The target, a WecB/TagA/CpsF family glycosyltransferase from Stenotrophomonas: MAGTSEAVAALQQLTALLGRRHDDWRTFKAYGERALLISFVNPHAVRMTIDRPGYASDLAGMDVLLPDGNLLAASASRQLGRVIARESFDGNSLAPEVFAFCRTHALKVALVGGVDGVAERAAAVFATEFDVDVAYARSGFFNGEGDVHACYDRLRALNVDVVICGMGAPHQERFLLGLKNSGWTGLGFTCGGYLDQALDGGVKYYPEWVNRFNLRAPYRLFREPGRLWRRYLIEYLPFVVADLRLRMARGPALPGAEP

The starting binder, a 123-residue nanobody: QWQLVESGGGLVQAGGSLRLSCTASGFTVEDYILGWYRQTAGNEREWVAFISDGGSTLAADSVKGRFTISRDNAKNTVYLQMNSLKPEDTAVYYCAALVQEDDDSVGFPYNYWGQGTPVTVSS

The predicted pose of the binder on its target:
């Protein structure tokens, strides 16, 4: 069981990664030259960093690391003495912007994640809803290293410009790193459980008024309270303890004033 | 030691019903996504149905409305109820657990397979 010192160290390590300067995916034009890998972390990443010795290194391999939600973003901002903006790869924030970017620039998209059938169903919905070219979709479950390498070969052979990977941490980050190391170029995004929502009705799960007024987050809390309460009460505990300890150590002192 | 053992396969007339069972040992079925796949000679395995750790289900379009996946946690067993069987449902049916470990010992998520149970639907 991790102690408070371990949790503080993990949160400080994550905050350092969140504080790195990085390219903006919105201006990325280096297709055919390099890959830009974008991932998102929520407060559960503190527990992951403690429990999985290689996790921080996996996150460091991402070109861009962004805080998912207000809690981690606020903590990182306090520690760094500057605003670290929150981002999430979901239908309430980043996903529509990424798909609009893909449509505008005629980019080929691939989806990798979920059990068999999930990514394919999501692809059909996204192609219709966002008018994007989803050239490839497959599950995030692989039958050995040969299957993974064949997937990388396929993504390169299809000249896929944008990969959206929903395999969960740390697998999604490792997948994108391996893809980059195989010579693939383009934009890679992790999306956590975004594709897995197809098991519960897919992207069109929300009533039209929820989508129209951007109420997906509160609607989801109402519909799935058990999963979200587990997230806040159990998975986030190391973050909460670490953040509180760091706030208490600084006291009411000015941010960034400590040596 | 993990093990998945399928049973309940056999010969059945078109229009008939069959219930496949997949009993797990070494792990708890409600901690994982479990599914059924099927394979005909010379073809790759194709997914048939999944049940999530939370109990949500998904079925392939080719079997939707005819096949139902379910789980009995007390018996550590997953079932595939196959109704209105057609000759094209003839295949070897495999149970799979979808493994997504949190630690560094496993590279990527993978399927853990049972040995399979043959189903033949005669016309």
């Amino acid at each position: 069981m991790a102690g408070t010192s371990e949790a503080v160290a993990a949160l400080q390590q994550l905050t350092a990664l969140l504080g790195r300067r990085h390219d903006d995916w919105r201006t990325f034009k280096a297709y055919g030259e390099r890959a830009l890998l974008i991932s998102f972390v929520n407060p559960h990443a503190v527990r992951m960093t403690i429990d999985r010795p290689g996790y921080a290194s996996d996150l460091a391999g991402m070109d861009v690391l962004l805080p998912d939600g207000n809690l981690l973003a606020a903590s990182a901002s306090r520690q760094l003495g500057r605003v670290i903006a929150r981002e999430s790869f979901d239908g309430n924030s980043l996903a529509p912007e990424v798909f609009a970017f893909c449509r505008t620039h005629a980019l080929k998209v691939a989806l990798v994640g979920g059990v068999d059938g999930v990514a394919e169903r999501a692809a059909a919905v996204f192609a219709t809803e966002f008018d994007v070219d989803v050239a490839y979709a497959r599950s995030g479950f692989f039958n050995g290293e040969g299957d993974v390498h064949a997937c990388y070969d396929r993504l390169r052979a299809l000249n896929v410009d944008v990969v959206i990977c929903g395999m969960g941490a740390p697998h999604q980050e490792r997948f994108l790193l391996g893809l980059k190391n195989s010579g693939w170029t383009g934009l890679g995004f992790t999306c956590g459980g975004y594709l897995d929502q197809a098991l519960d009705g897919g992207v069109k799960y929300y009533p039209e008024w929820v989508n129209r007024f951007n109420l997906r987050a509160p609607y989801r809390l109402f519909r799935e309270p058990g999963r979200l309460w587990r997230r806040y009460l159990i998975e986030y505990l190391p973050f909460v303890v670490a953040d509180l300890r760091l706030r208490m150590a600084r006291g009411p002192a000015l941010p960034g004033a400590e040596p | 030691q993990w093990q998945l053992v399928e049973s309940g396969g056999g010969l059945v007339q078109a229009g008939g019903s069959l219930r496949l069972s997949c009993t797990a040992s070494g792990f708890t079925v409600e901690d994982y996504i479990l599914g059924w796949y099927r394979q005909t000679a010379g073809n790759e395995r194709e997914w048939v149905a999944f049940i999530s750790d939370g109990g949500s289900t998904l079925a392939a379009d080719s079997v939707k409305g005819r096949f139902t996946i379910s789980r009995d946690n007390a018996k550590n067993t997953v079932y595939l109820q196959m109704n209105s069987l057609k000759p094209e449902d003839t295949a070897v049916y495999y149970c799979a657990a979808l493994v997504q470990e949190d630690d560094d010992s496993v590279g990527f998520p993978y399927n853990y397979w049972g040995q399979g149970t043959p189903v033949t639907v005669s016309s």

The site is built around two target loops, one carrying Val115 and Asp116, the other Phe141 and Phe142, with Met167 and helical His171 nearby. The binder's framework and CDR2 cover the first loop, while CDR3 covers the phenylalanines and their neighbours. Numbering is sequential along each chain and follows no antibody scheme.

All structures and effects of edits are inferred from computer predictions, not measured. Each mutant is compared with its parent, the best design so far.

Problem: Binder Gln100, in CDR3, hydrogen bonds to the backbone of target Met167. What happens to affinity with Gln100 to Gly?

Solution: Predicted affinity falls sharply, and the binder cannot be placed reliably. Losing the side chain's hydrogen bond and loosening the loop may both contribute.

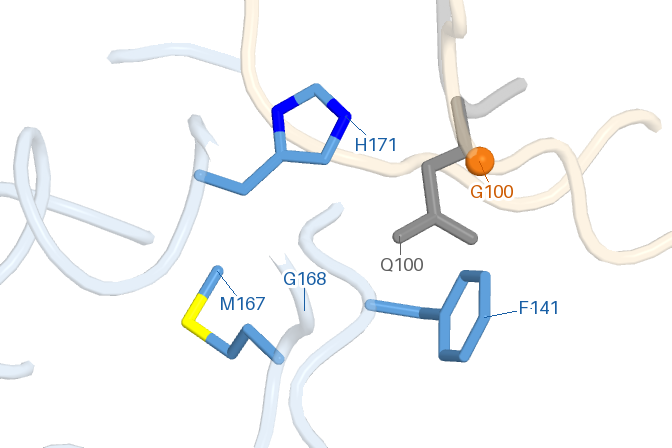
Gln100 to Gly, with the old residue gray, the new one orange, and target Phe141, Met167 and His171 blue. In every panel, a dashed line is a polar contact in that particular model; the text goes by what most predictions agree on, which may be fewer bonds.

Problem: In CDR3, Phe108 rests against target Phe142, Val148, Arg174 and Phe175, while Tyr110 grazes Phe141 and Phe142. Combining Phe108 to Tyr with Tyr110 to Leu leaves binding about equal: true or false?

Solution: False; predicted binding is far worse. No dependable complex emerges, and this mutant cannot separate the two edits.

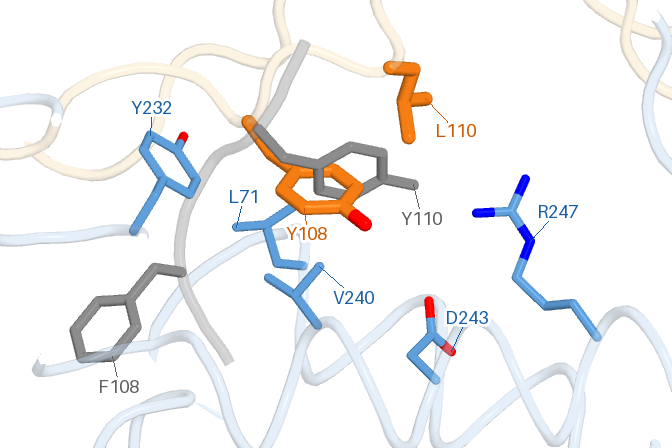
Phe108 to Tyr and Tyr110 to Leu, with the parent overlaid on the mutant, near target Leu71, Tyr232 and Val240.

Problem: Pro109 in CDR3 nestles against target Phe141, Met167 and His171 and shares a backbone hydrogen bond with Phe142. Does Pro109 to Leu weaken or strengthen binding?

Solution: It greatly weakens predicted binding and leaves the docking uncertain. Proline's compact ring probably both fits this spot and positions the backbone.

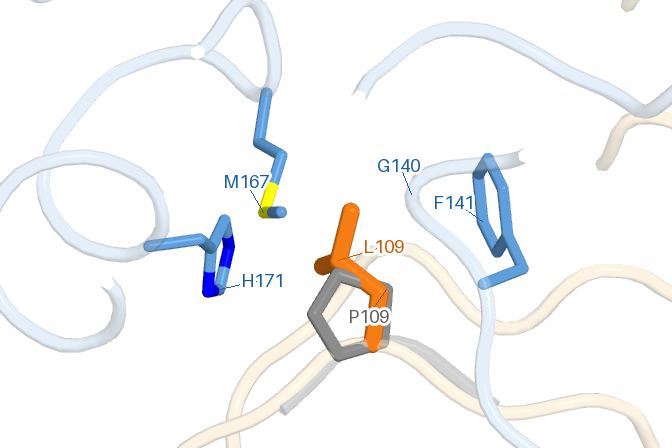
Pro109 to Leu beside target Phe141, Met167 and His171.

Problem: Asp102 in CDR3 touches target Arg52 and hydrogen bonds to it through its own backbone; Phe108 lies against target Phe142, Val148, Arg174 and Phe175. How does affinity respond to Asp102 to Lys plus Phe108 to Tyr?

Solution: Predicted affinity rises, and this mutant becomes the parent. Lys102 has no settled partner, but Tyr108 contacts target Phe142, Gly144, Glu145 and Val148 and hydrogen bonds to Glu145's backbone. Binder Pro109 also gains target Gly140. The new hydroxyl may help, though neither edit is isolated.

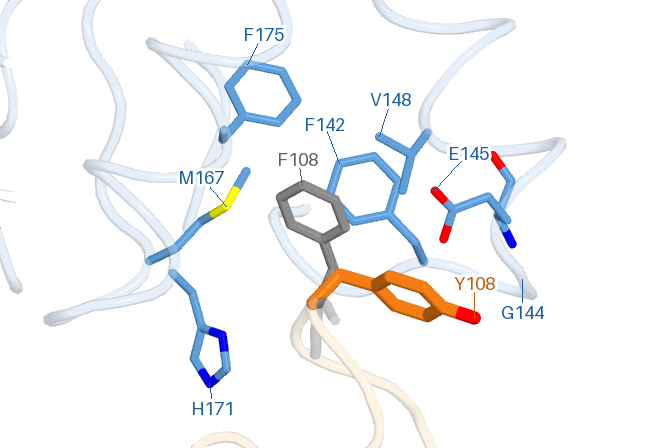
Phe108 to Tyr among target Phe142, Gly144, Glu145 and Val148.

Problem: In this parent, CDR3's Asp104 forms a salt bridge with target Arg52. The Asp104 to Ser mutant binds about as well: true or false?

Solution: False; it is predicted to bind worse. Serine makes no lasting contact, so the lost charge pair is the likely cost.

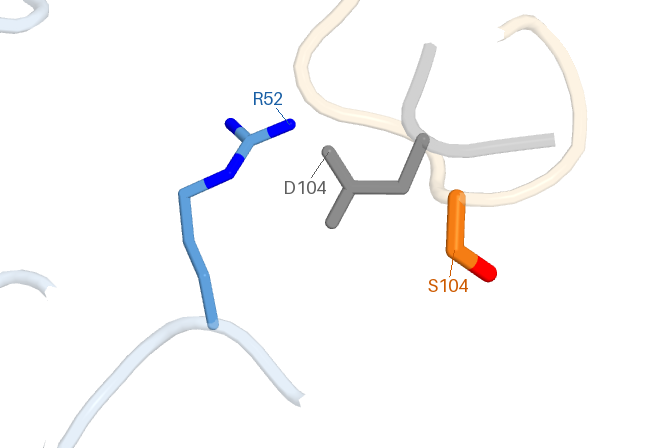
Asp104 to Ser beside target Arg52.

Problem: Leu98 in CDR3 touches target Val115 and Phe141, spanning both loops. Does Leu98 to Ile weaken or strengthen binding?

Solution: Modelled binding weakens severely, with no trustworthy placement. Both side chains are hydrophobic and equal in size, so isoleucine's branch near the backbone may be the difficulty.

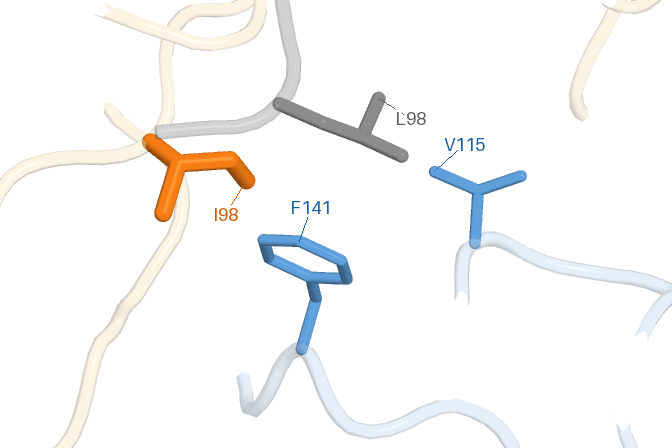
Leu98 to Ile beside target Val115 and Phe141.

Problem: The backbone of CDR3's Glu101 hydrogen bonds to target Arg52. What does Glu101 to Asp do to affinity?

Solution: Computed affinity drops steeply, and the binder's position becomes doubtful. The contacts do not explain this, since aspartate keeps both backbone and charge.

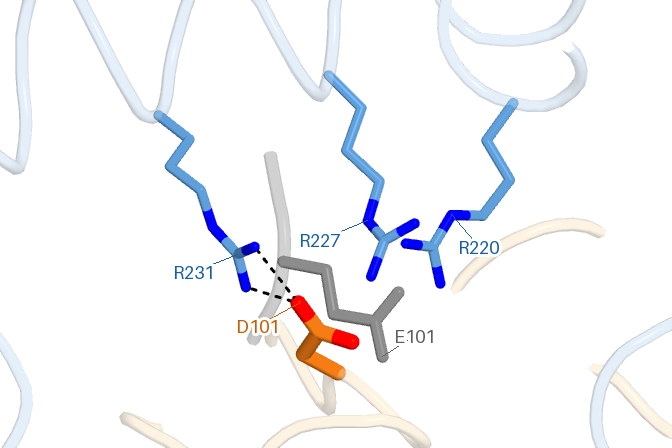
Glu101 to Asp, parent overlaid, near target Arg220, Arg227 and Arg231.

Problem: Phe50 in CDR2 covers target Val115 and Asp116, and Pro109 sits among target Gly140, Phe141, Met167 and His171. Phe50 to Tyr with Pro109 to His roughly matches the parent: true or false?

Solution: False; predicted binding is much worse, without a credible arrangement. The earlier leucine result points toward the lost proline, but Tyr50 could contribute.

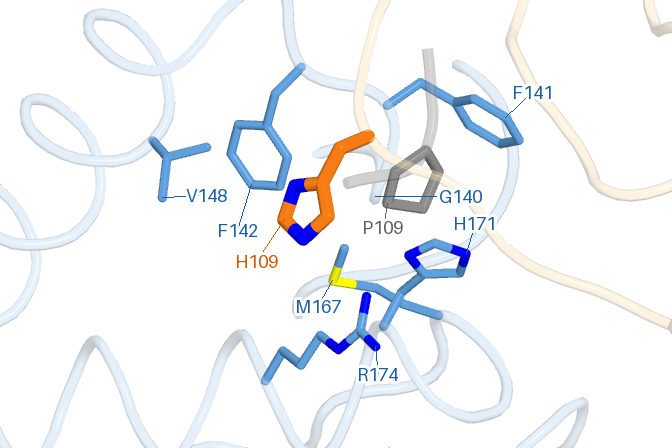
Pro109 to His among target Phe141, Phe142, Met167 and His171.

Problem: Binder Pro109 has two aromatic partners in target Phe141 and His171. Does Pro109 to Phe weaken or strengthen binding?

Solution: Predicted binding weakens greatly, and no reliable contacts can be read. An aromatic ring apparently cannot replace proline's small size and backbone restraint.

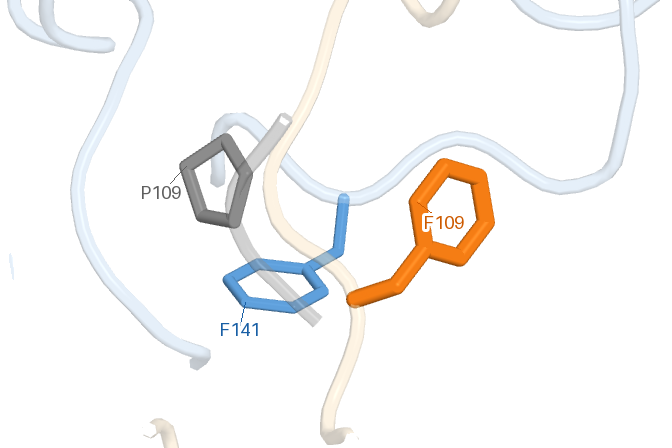
Pro109 to Phe, parent overlaid, near target Phe141.

Problem: Binder Tyr108 lies along target Phe142, Gly144, Glu145 and Val148. What happens to affinity with Tyr108 to Val?

Solution: Predicted affinity falls. Valine keeps target Phe142 and Val148 but loses Gly144 and Glu145, hydrogen bond included, and binder Pro109 loses target Gly140. Reach seems to matter here.

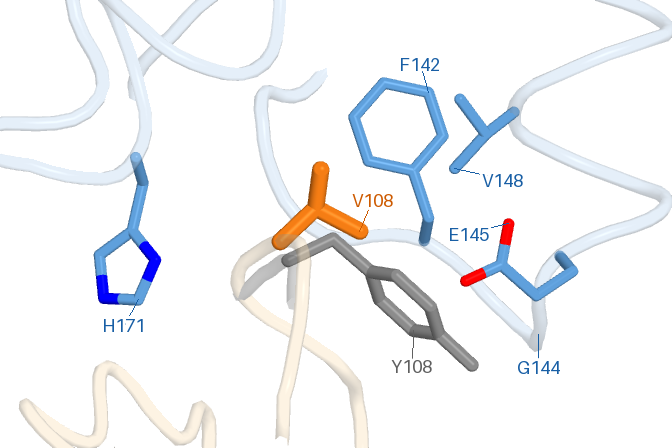
Tyr108 to Val among target Phe142, Gly144, Glu145 and Val148.

Problem: Ser56 in CDR2 only brushes target Asp200, while Pro109 tucks against target Phe141 and its neighbours. Ser56 to Phe with Pro109 to Tyr changes binding little: true or false?

Solution: False; modelled binding is far poorer and the docking unresolved. Another bulky ring at 109 is the likelier cause, although Phe56 is not tested alone.

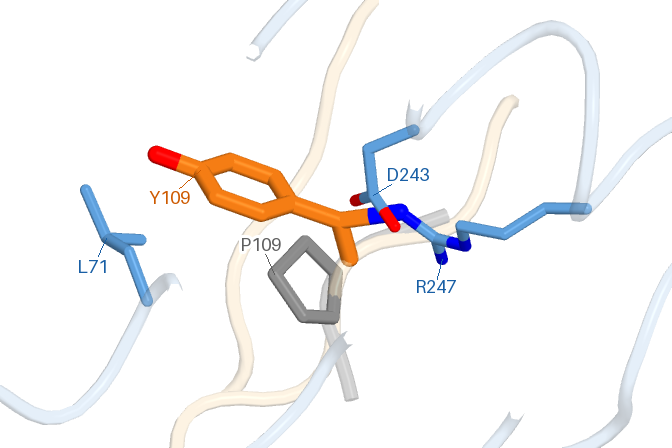
Pro109 to Tyr, parent overlaid, near target Leu71, Asp243 and Arg247.

Problem: Leu58 in CDR2 meets target Leu199, and Pro109 meets target Gly140, Phe141, Met167 and His171. Does Leu58 to Met plus Pro109 to Trp weaken or strengthen binding?

Solution: The pair sharply weakens predicted binding, giving no convincing complex. That fits the other proline replacements and leaves methionine's effect unknown.

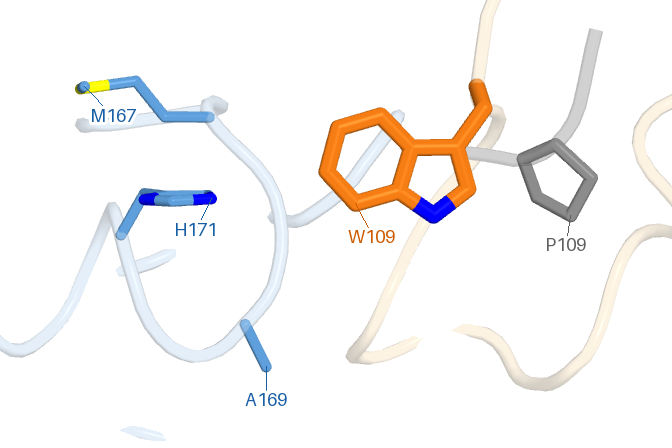
Pro109 to Trp, parent overlaid, near target Met167, Ala169 and His171.

Problem: In CDR3, Leu98 bridges target Val115 and Phe141, and Gly107 skims target His171 and Arg174. Where does affinity go with Leu98 to Gly and Gly107 to Ser?

Solution: Expected affinity falls a long way, and placement is uncertain. Removing leucine plausibly leaves a hydrophobic gap, though serine might also distort the loop.

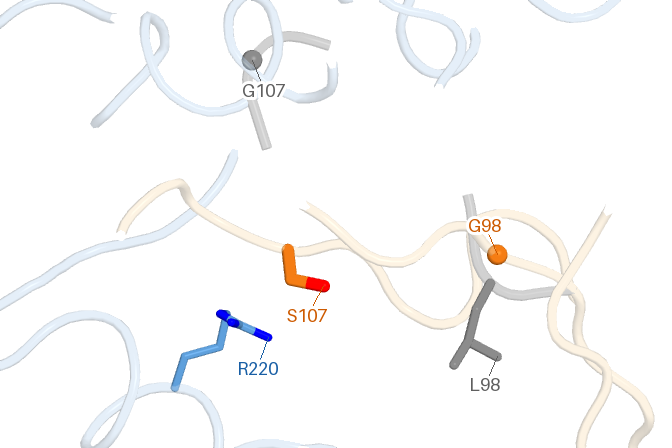
Leu98 to Gly and Gly107 to Ser, parent overlaid, near target Arg220.

Problem: Binder Gln100 touches target Phe141 and hydrogen bonds to Met167's backbone. The Gln100 to Asn mutant and the parent bind about equally: true or false?

Solution: False; the mutant is predicted to bind better and becomes the parent. Asparagine keeps both interactions, so the contacts alone do not explain the gain. Perhaps the shorter amide has less flexibility to lose on binding.

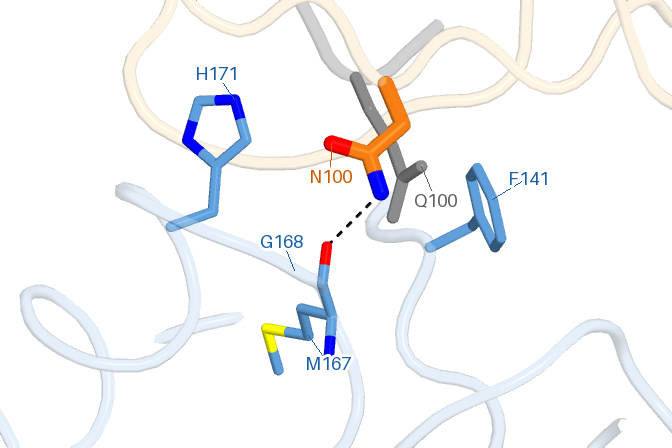
Gln100 to Asn beside target Phe141, Met167 and His171.

Problem: Asn111 in CDR3 hydrogen bonds to target Asn143. Does Asn111 to Arg weaken or strengthen binding?

Solution: It strengthens predicted binding and is carried forward. Arginine keeps that bond and adds a salt bridge to target Asp116, packing against Phe141, and hydrogen bonds to the backbones of Phe141 and Phe142. Linking both target loops probably outweighs repulsion from nearby target Arg138.

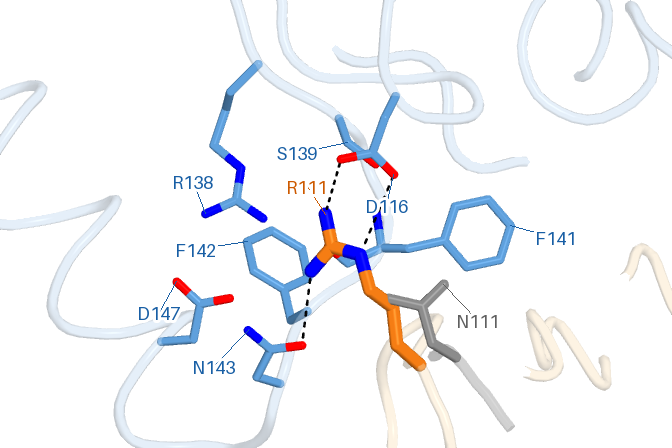
Asn111 to Arg among target Asp116, Arg138, Phe141 and Asn143.

Problem: Binder Phe50 now contacts target Val115, Asp116 and Leu199. What happens to affinity with Phe50 to Leu?

Solution: Predicted affinity holds about steady, and the parent keeps Phe50. Leucine retains target Val115 and Asp116, suggesting that the lost Leu199 contact contributes little.

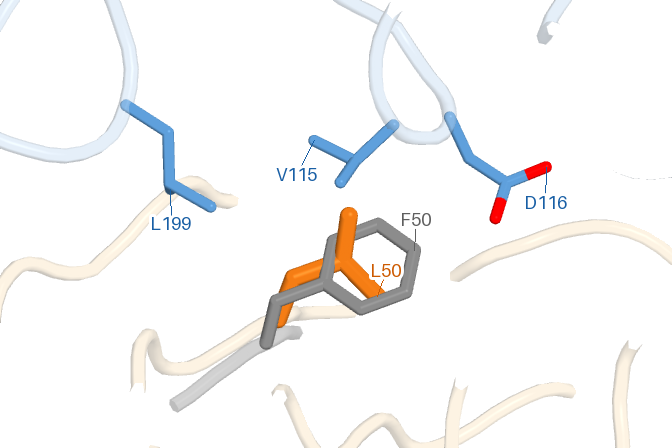
Phe50 to Leu beside target Val115, Asp116 and Leu199.

Problem: Binder Lys102 now hydrogen bonds to target His44 and leans on Met48, while Tyr110 lightly touches target Phe141 and Phe142. Lys102 to Asp with Tyr110 to Lys leaves binding about equal: true or false?

Solution: False; predicted binding is far worse. Asp102 contacts target Arg52 instead, and Lys110 only grazes target Phe141, Phe142 and Asn143. The lost Lys102 contacts may matter. Both mutants replacing Tyr110 also fare badly, hinting that it supports the loop, but neither isolates it.

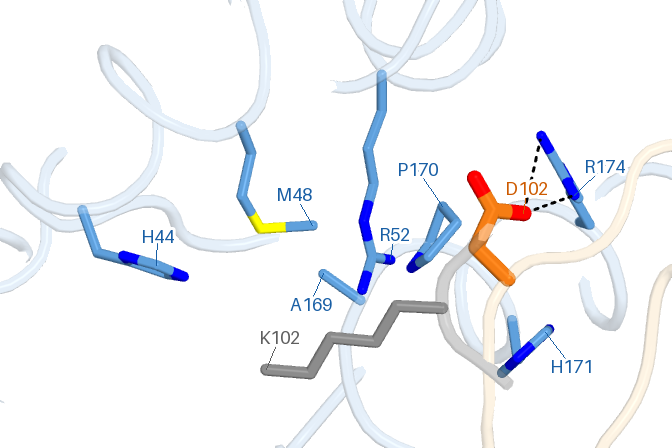
Lys102 to Asp near target His44, Met48 and Arg52.

The best design of the series combines Gln100 to Asn, Asp102 to Lys, Phe108 to Tyr and Asn111 to Arg. It has a confidently modelled interface and is predicted to bind far better than the start.

Its sequence: QWQLVESGGGLVQAGGSLRLSCTASGFTVEDYILGWYRQTAGNEREWVAFISDGGSTLAADSVKGRFTISRDNAKNTVYLQMNSLKPEDTAVYYCAALVNEKDDSVGYPYRYWGQGTPVTVSS

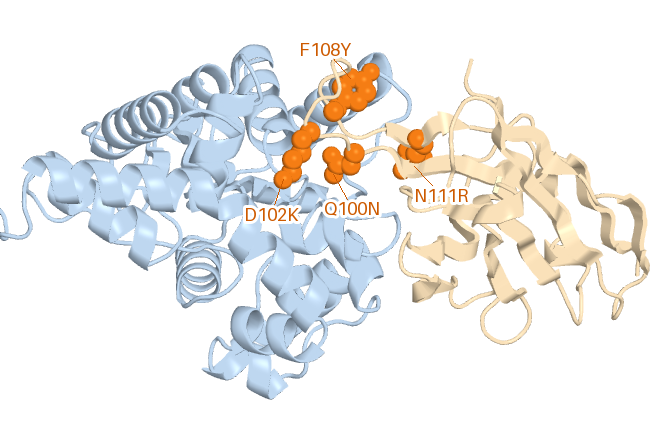
The final complex, target pale blue and binder pale orange, with side chains that differ from the start as orange spheres.

So what does this target want? The predictions favor a CDR3 fitted closely around target Phe141 and Phe142. In the binder, that means proline at 109, leucine at 98 and a short amide at 100 to meet the target backbone. Tyrosine at 108 offers reach and a hydrogen bond, while arginine at 111 supplies a long, positive side chain for target Asp116.

Around that core, the predictions favor an acid at binder position 104 and accept phenylalanine or leucine at 50, over target Val115. Binder Lys102 belongs to the best design, though its own contribution is unresolved. The framework's Tyr37, Trp47 and Asp61 also contact the target but are untested.

The predictions argue against larger residues at binder position 109, isoleucine at 98, glycine at 100, valine at 108 and shortening Glu101, and more tentatively against replacing Tyr110. Even conservative edits need checking: removing one methylene improves predicted binding at 100 and greatly harms it at 101.